Student: A histidine stands out in this site, sitting with a proline between two cysteines. The target is a glutaredoxin domain-containing protein from Heyndrickxia oleronia, and the binder is an antibody Fv.

Target: MKITVYSSDTCPHCVSLKKWLKNNQIDYIEKNVKKAKFAEELQNKGIKVIPYMTIEDENTKEVDSFVGFNPKILAERLL

Starting design: VH: QVQLVQSGAEVKKPGSSVKVSCKASGYTFTDYVIHWVRQAPGQGLEWMGWIIPIDGDTQYNEKFKGRVTITADKSTSTAYMELSSLRSEDTAVYYCARDNFFLDYWGQGTTVTVSS VL: DIQMTQSPSSLSASVGDRVTITCKASQNVGSFLAWYQQKPGKAPKSLISSADNLFSGVPSRFSGSGSGTDFTLTISSLQPEDFATYFCQQSIFESLTFGQGTKVEIK

This is the structural model for those sequences.
């Protein structure tokens, strides 16, 4: 399972999501949108809100995506 | 219905501190982030920082770091912003605003005047 | 810090005019840009999020466009209640920054 989070340092929802993942010992790749290439990736995907999180099954390559921070939904999916 | 009601206007001397309150109602206070934004007379809006009320985590605009403290009291659904070592250029209207991916609801503003 | 520059800083217009306000970011902010309206003595009011997403209850004469560094707020047919100051804001970088504002006055 590969988890990627598009975030910024000033977005409080991003801070909450990253803290929740860390507290539950869930590894993830951060794509911080202060780097223009990551902001461009979101623009190309039509994603207009952060945090934006993807969960990829490494075997099937199926991808789930989540916008914002919903700890109940994340707990059901990841815990 | 969502409301953010702020404390009244204040007149302060240079070097003193001010603490502005922002009482939230009509929603679950701990579910939403609160920002503080100020506006000097005739000027634009300047972001000061935010607080996540459920755990008290904060982030501040570097310009105000060391002088600003943002807190929240979950039992009263109230956020506070304290600005210390006041200067005349701190004269402004101070707003709290709720974060729902943008600043969707704003308090009425608190005028703080710093004069000798 | 990212600097947000609005143009013009003020304009005079008549009821019914098409009004265009621009906002330029000093670096790419994607689509993470909001617009606010503020009347004298009042708190700002949300108009647009994510460059082009109208906030609920905002009249359809308001629209936003752009991405990256160049953004536009358009009022298609100016109404008396639209005389106000308009601010853009980016929320993607370390410090949230607002444009300096554009004052729209009645001619």
């Amino acid at each position: 399972m590969k988890i990627t989070v598009y975030s910024s340092d000033t977005c409080p929802h991003c801070v909450s999501l990253k803290k929740w993942l860390k507290n539950n010992q869930i590894d993830y790749i951060e794509k911080n949108v202060k780097k223009a290439k990551f902001a461009e990736e979101l623009q190309n995907k039509g994603i207009k809100v952060i945090p934006y999180m993807t969960i990829e099954d490494e075997n099937t390559k199926e991808v789930d995506s989540f916008v914002g921070f919903n700890p109940k939904i994340l707990a059901e999916r990841l815990l | 219905q969502v409301q953010l009601v702020q404390s009244g206007a204040e007149v302060k001397k240079p070097g003193s501190s001010v603490k502005v309150s922002c009482k939230a109602s009509g929603y679950t206070f701990t579910d939403y982030v609160i920002h503080w934004v100020r506006q000097a007379p005739g000027q634009g809006l300047e972001w000061m920082g935010w607080i996540i009320p459920i755990d008290g985590d904060t982030q501040y605009n570097e310009k105000f770091k060391g002088r600003v403290t943002i807190t929240a009291d979950k039992s009263t659904s109230t956020a506070y912003m304290e600005l210390s070592s006041l200067r005349s250029e701190d004269t402004a209207v101070y707003y709290c605003a709720r974060d729902n991916f943008f600043l969707d609801y704003w308090g009425q503003g608190t005028t703080v005047t710093v004069s000798s | 810090d990212i600097q947000m520059t609005q143009s013009p800083s003020s304009l005079s217009a008549s009821v019914g005019d098409r009004v265009t306000i621009t906002c330029k970011a000093s670096q790419n902010v994607g689509s993470f840009l909001a617009w606010y309206q503020q009347k004298p003595g009042k708190a700002p009011k949300s108009l647009i999020s994510s460059a082009d997403n109208l906030f609920s209850g905002v009249p359809s004469r308001f629209s936003g466009s752009g991405s990256g560094t160049d953004f536009t707020l358009t009022i298609s047919s100016l109404q008396p209640e639209d005389f106000a100051t308009y601010f853009c804001q980016q929320s993607i970088f370390e410090s949230l920054t607002f444009g300096q504002g554009t004052k729209v006055e009645i001619k």

Tutor: That is His13, beside Pro12. All structures and binding changes here come from prediction, not measurement. Numbering runs sequentially along each chain. Antibody residues are marked heavy or light, and unmarked ones are the target's.

Student: How would you classify heavy I52V with heavy D99E: affinity-enhancing, affinity-reducing or neutral?

Tutor: Strongly affinity-reducing, by prediction. In the starting design, heavy Ile52 rests on Pro12 and heavy Asp99 hydrogen-bonds to His13. The variant cannot be placed reliably, so its contacts are unknown. Shortening one side chain or lengthening the other may spoil a close fit. The start remains the running best.

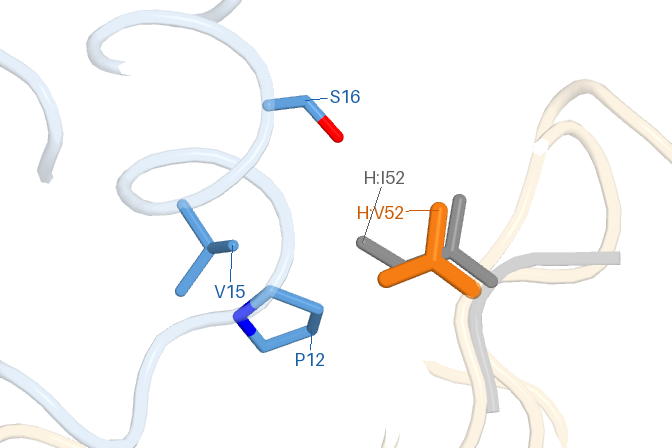
Heavy I52V, laid onto the earlier pose near Pro12, Val15 and Ser16, with the old side chain gray, the new orange and target residues blue. In every panel, a dashed line is a polar contact in that particular model; only those that persist from model to model count as bonds in the text.

Student: Would heavy F102Y with light G30M be preferred over the running best?

Tutor: Yes, it is predicted to bind better, and becomes the running best. Light Gly30 only grazes Ala39 and Gln43, whereas methionine reaches a hydrophobic patch of Val33, Ala39 and Leu42. Light Asn28 also gains a hydrogen bond to Gln43. Neither residue at heavy 102 steadily contacts the target. Covering the patch is a plausible explanation, but the substitutions are not separated.

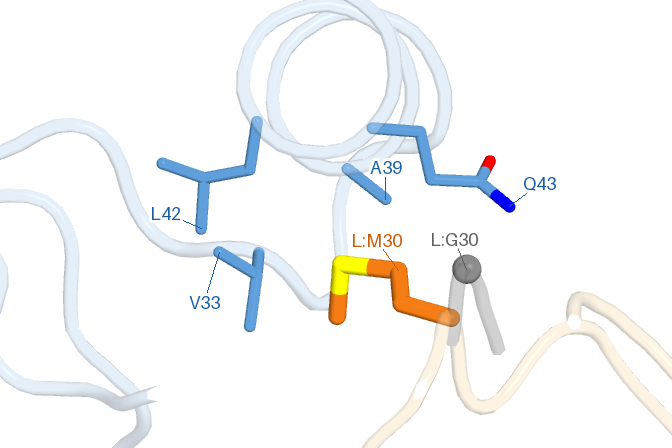
Light G30M with Val33, Ala39, Leu42 and Gln43.

Student: Is binding stronger or weaker with light E94D?

Tutor: Neither; the predictions are about equal, so glutamate stays. Both residues hydrogen-bond to Thr10 through their own backbone, which may explain why shortening the side chain matters little. Aspartate also leans against Thr10, without evident benefit.

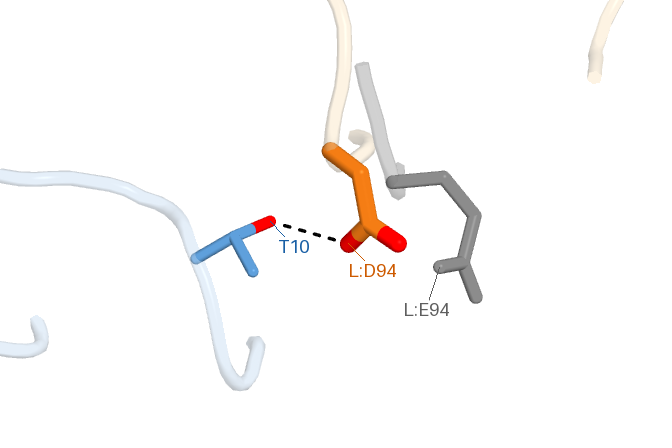
Light E94D beside Thr10.

Student: Could you help me understand how heavy V33L with heavy D55E affects recognition?

Tutor: Predicted recognition suffers badly, and both are dropped. Heavy Val33 lies against Pro12 and heavy Asp55 forms a salt bridge with Lys19, but no dependable pose emerges for the variant. Each substitution keeps the chemistry while adding length, so crowding or misalignment is possible at either position.

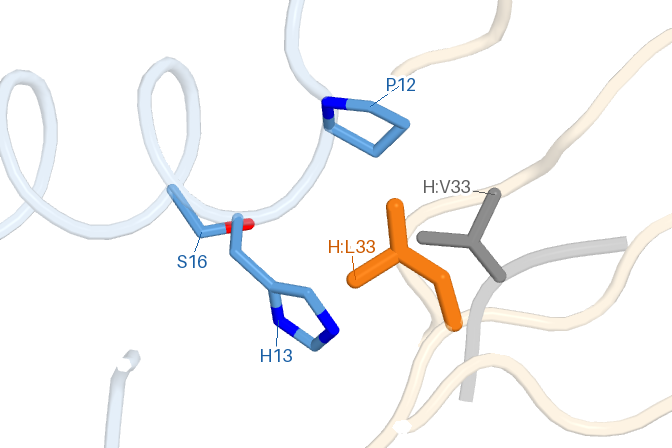
Heavy V33L near Pro12, His13 and Ser16.

Student: How would you classify heavy D57Y?

Tutor: Affinity-reducing in the prediction, so aspartate stays. It forms a salt bridge with Lys19, which tyrosine trades for contact with Val15 and Lys19. Light-chain contacts with Val33 and Ile50 also fall away. The lysine seems better served by an opposite charge than by a ring.

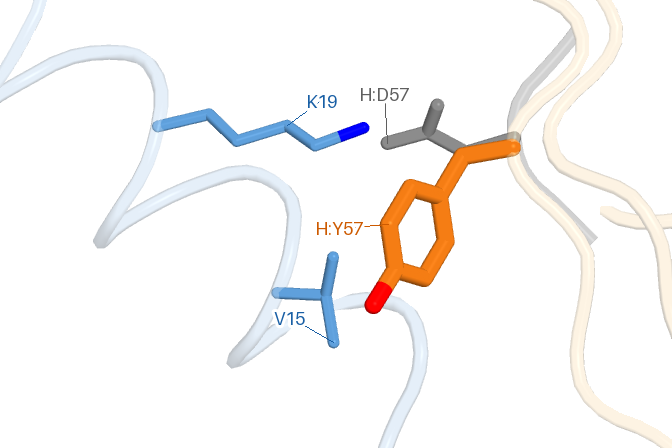
Heavy D57Y with Val15 and Lys19.

Student: Would light M30A with light F93Y be preferred?

Tutor: No, the running best is predicted to bind better. Alanine touches Gln43 but gives up methionine's hold on Val33, Ala39 and Leu42. Light Tyr93 keeps phenylalanine's contacts with Val33 and Lys34, adding a hydrogen bond to the Val33 backbone. Uncovering the hydrophobic patch may be the cost, though tyrosine could share the blame.

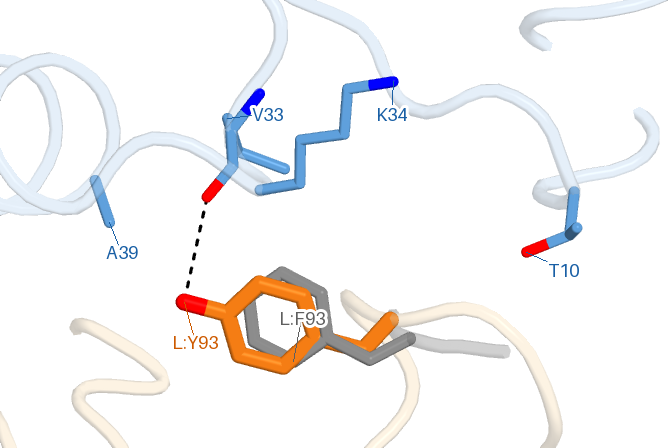
Light F93Y with Thr10, Val33, Lys34 and Ala39.

Student: Stronger or weaker for light F32Y?

Tutor: Weaker, as modelled, so phenylalanine stays. Both rings lie against Lys48, Val49 and Ile50, and tyrosine adds hydrogen bonds to the backbone of the latter two. Meanwhile, light Met30 loses Val33. Perhaps those bonds fail to repay stripping water from the hydroxyl, or accommodating it shifts the loop.

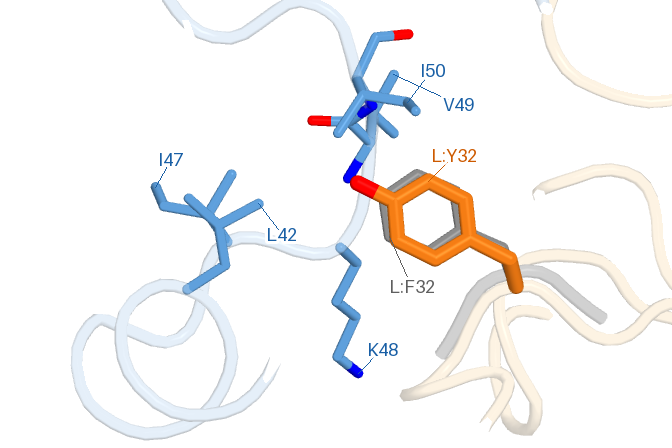
Light F32Y with Leu42, Ile47, Lys48, Val49 and Ile50.

Student: What does light I92F do to recognition?

Tutor: Recognition is expected to suffer, and isoleucine stays. It touches Val33 and Ile50 while its backbone hydrogen-bonds to Ser8. Phenylalanine retains only Val33, and light Met30 and light Phe93 both lose that residue. The ring probably fits this space poorly and displaces its neighbours.

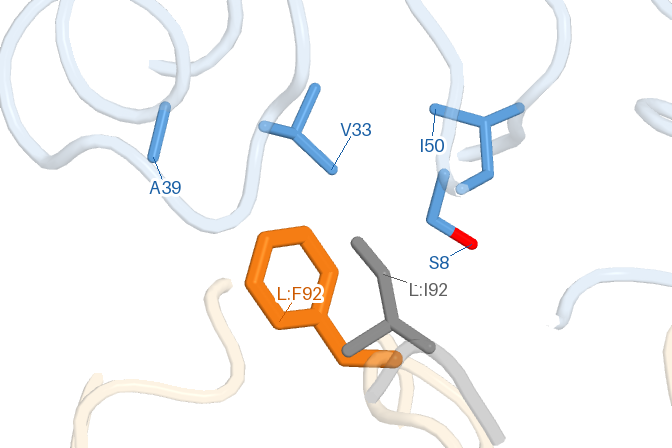
Light I92F with Ser8, Val33, Ala39 and Ile50.

Student: Which class fits heavy I52S with light S31P?

Tutor: Affinity-reducing, by prediction, and neither is kept. Heavy Ile52 covers Pro12 and Val15, whereas serine merely brushes Ser16. Light Pro31 touches Lys48 as serine does, but light Asn28 loses its bond to Gln43, and contacts with Val33 and Ile50 thin out. Lost hydrophobic cover or a stiffened light-chain loop could be responsible.

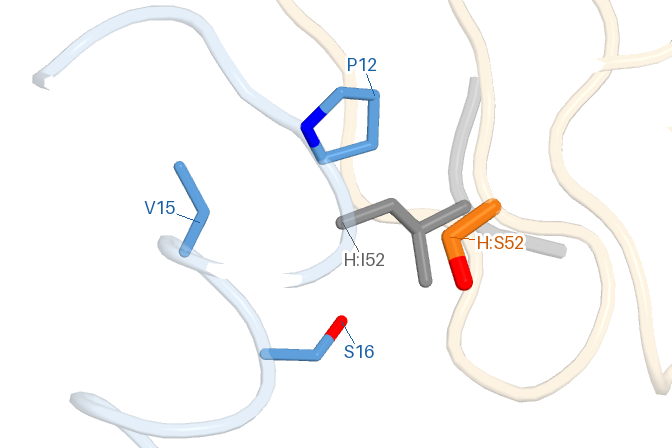
Heavy I52S near Pro12, Val15 and Ser16.

Student: Would heavy F101Y be preferred over the running best?

Tutor: Yes, it is predicted to bind far better, and becomes the running best. The ring still meets His13, Val49 and Gly68, and its new hydroxyl hydrogen-bonds to the Phe69 backbone. Light Phe32 gains Leu42, and the light Ile92 backbone gains a bond to Thr10 as light Glu94 loses one. The hydroxyl apparently finds a partner without pulling the ring out of place.

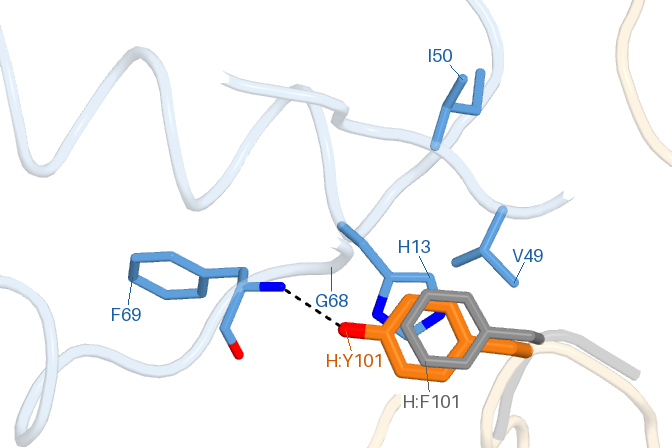
Heavy F101Y with His13, Val49, Ile50, Gly68 and Phe69.

Student: Is heavy Q59R with light E94H stronger or weaker?

Tutor: Weaker in the prediction, so both are dropped. Heavy Gln59 hydrogen-bonds to the Asp9 backbone and touches Thr10, while arginine only skims Asp9 and Val15, forming no salt bridge. Light His94 keeps glutamate's contact with Thr10 and adds a backbone bond to it, but light Ile92 loses its own. The missing glutamine bond may matter, though its effect is not isolated.

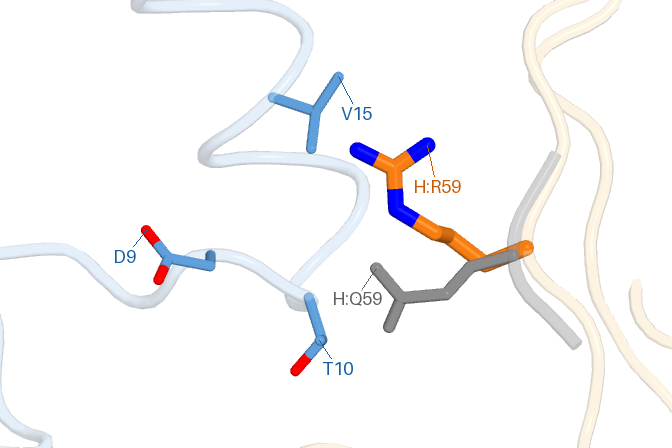
Heavy Q59R near Asp9, Thr10 and Val15.

Student: Help me understand the effect of heavy W50M with light F32L on recognition.

Tutor: Computed recognition suffers greatly, and the running best stands. Heavy Trp50 covers Pro12 and Val15 and hydrogen-bonds to the Thr10 backbone; light Phe32 spans Leu42 and Lys48 through Ile50. The variant has no trustworthy pose. Both replacements are hydrophobic but lack a broad, flat ring, and methionine cannot donate tryptophan's hydrogen bond. Either loss might be decisive.

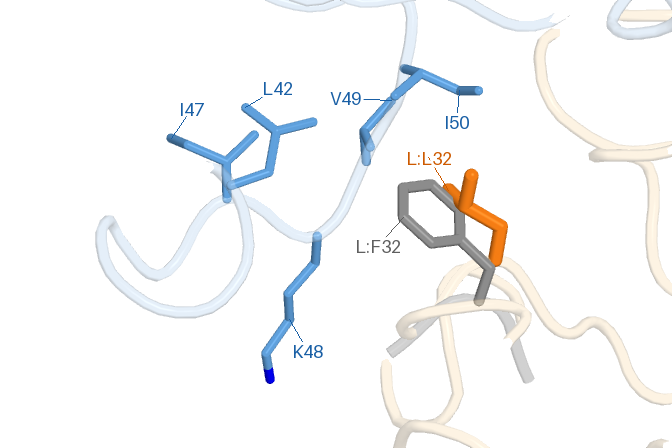
Light F32L near Leu42, Ile47, Lys48, Val49 and Ile50.

Student: How would you classify light I92Y?

Tutor: Predicted affinity-reducing, so isoleucine stays. Tyrosine touches Val33 and hydrogen-bonds to its backbone, but surrenders the backbone bonds to Ser8 and Thr10 and the contact with Ile50. Light Met30 again loses Val33. As with phenylalanine, a ring seems to be the wrong shape here.

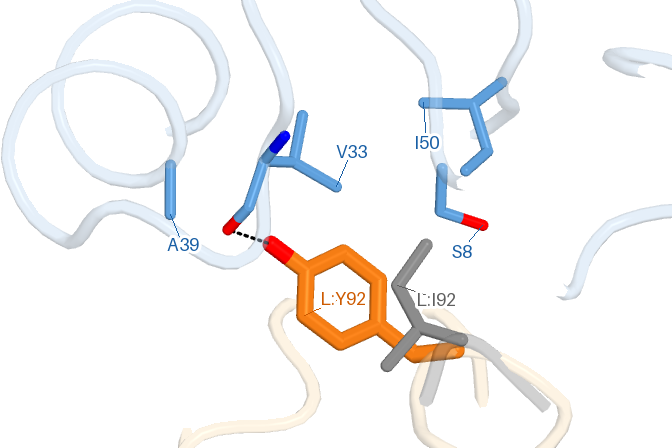
Light I92Y with Ser8, Val33, Ala39 and Ile50.

Student: Would heavy Y101L with light I92L be preferred?

Tutor: No, the running best is predicted to bind far better. Heavy Leu101 keeps His13 and Val49, and its backbone bonds to His13, but Gly68 and the Phe69 bond are lost. Light Leu92 scarcely reaches Ser8 and Val33, losing Ile50 and the backbone bonds. Hydrophobicity alone seems insufficient, though the damage cannot be divided between the two.

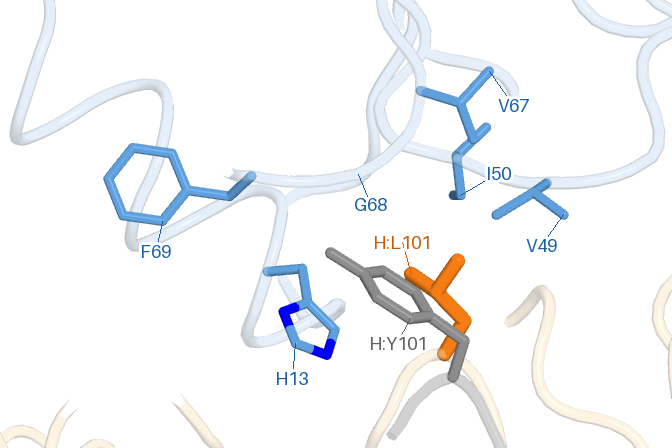
Heavy Y101L with His13, Val49, Ile50, Val67, Gly68 and Phe69.

Student: Stronger or weaker with heavy P53I?

Tutor: Stronger, by prediction, and it becomes the running best. Neither proline nor isoleucine steadily touches the target, so the contacts do not explain this. Replacing proline might let CDR-H2 settle differently, but that is conjecture.

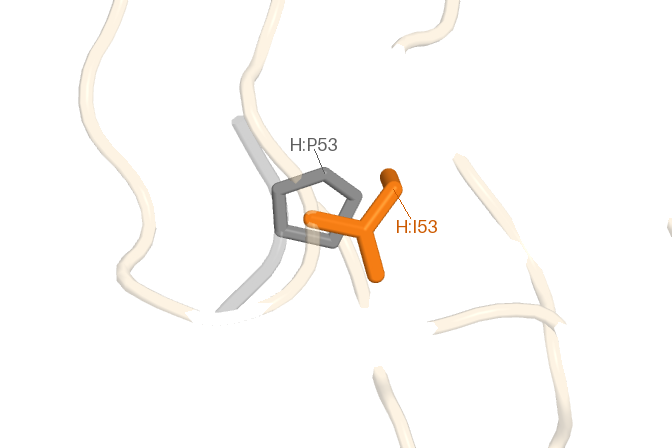
Heavy P53I, with no target residue close enough to draw.

Student: Which design is best overall?

Tutor: That one, which carries heavy P53I, F101Y and F102Y with light G30M. It is predicted to bind far better than the start, with a confidently modelled interface.

Final design: VH: QVQLVQSGAEVKKPGSSVKVSCKASGYTFTDYVIHWVRQAPGQGLEWMGWIIIIDGDTQYNEKFKGRVTITADKSTSTAYMELSSLRSEDTAVYYCARDNYYLDYWGQGTTVTVSS VL: DIQMTQSPSSLSASVGDRVTITCKASQNVMSFLAWYQQKPGKAPKSLISSADNLFSGVPSRFSGSGSGTDFTLTISSLQPEDFATYFCQQSIFESLTFGQGTKVEIK

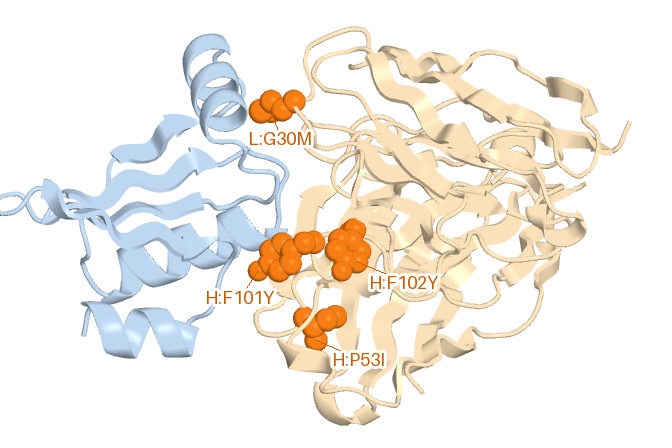
The final complex, with the target pale blue, the binder pale orange and side chains that differ from the start as orange spheres.

Student: So what does this target want from a binder?

Tutor: The predictions favor snug hydrophobic cover with well-placed polar partners. Heavy Val33, Trp50 and Ile52 cover Pro12, heavy Asp99 bonds to His13, and heavy Gln59 bonds to the Asp9 backbone, although these are only varied in pairs of substitutions. The clearest gain is tyrosine at heavy 101, its ring against His13 and its hydroxyl reaching the Phe69 backbone. Acidic side chains meet the lysines: heavy Asp55 and Asp57 at Lys19, and light Asp52 at Lys48.

Along the surface from Val33 to Ile50, the favored design uses a long hydrophobic methionine at light 30, phenylalanine at light 32 and a compact, branched isoleucine at light 92. The predictions argue against rings at light 92, a hydroxyl on light Phe32, and trading the charge at heavy 57 for a ring. They also suggest caution in resizing the side chains around Pro12 and His13, or in adding a hydrogen bond at the expense of neighbouring contacts.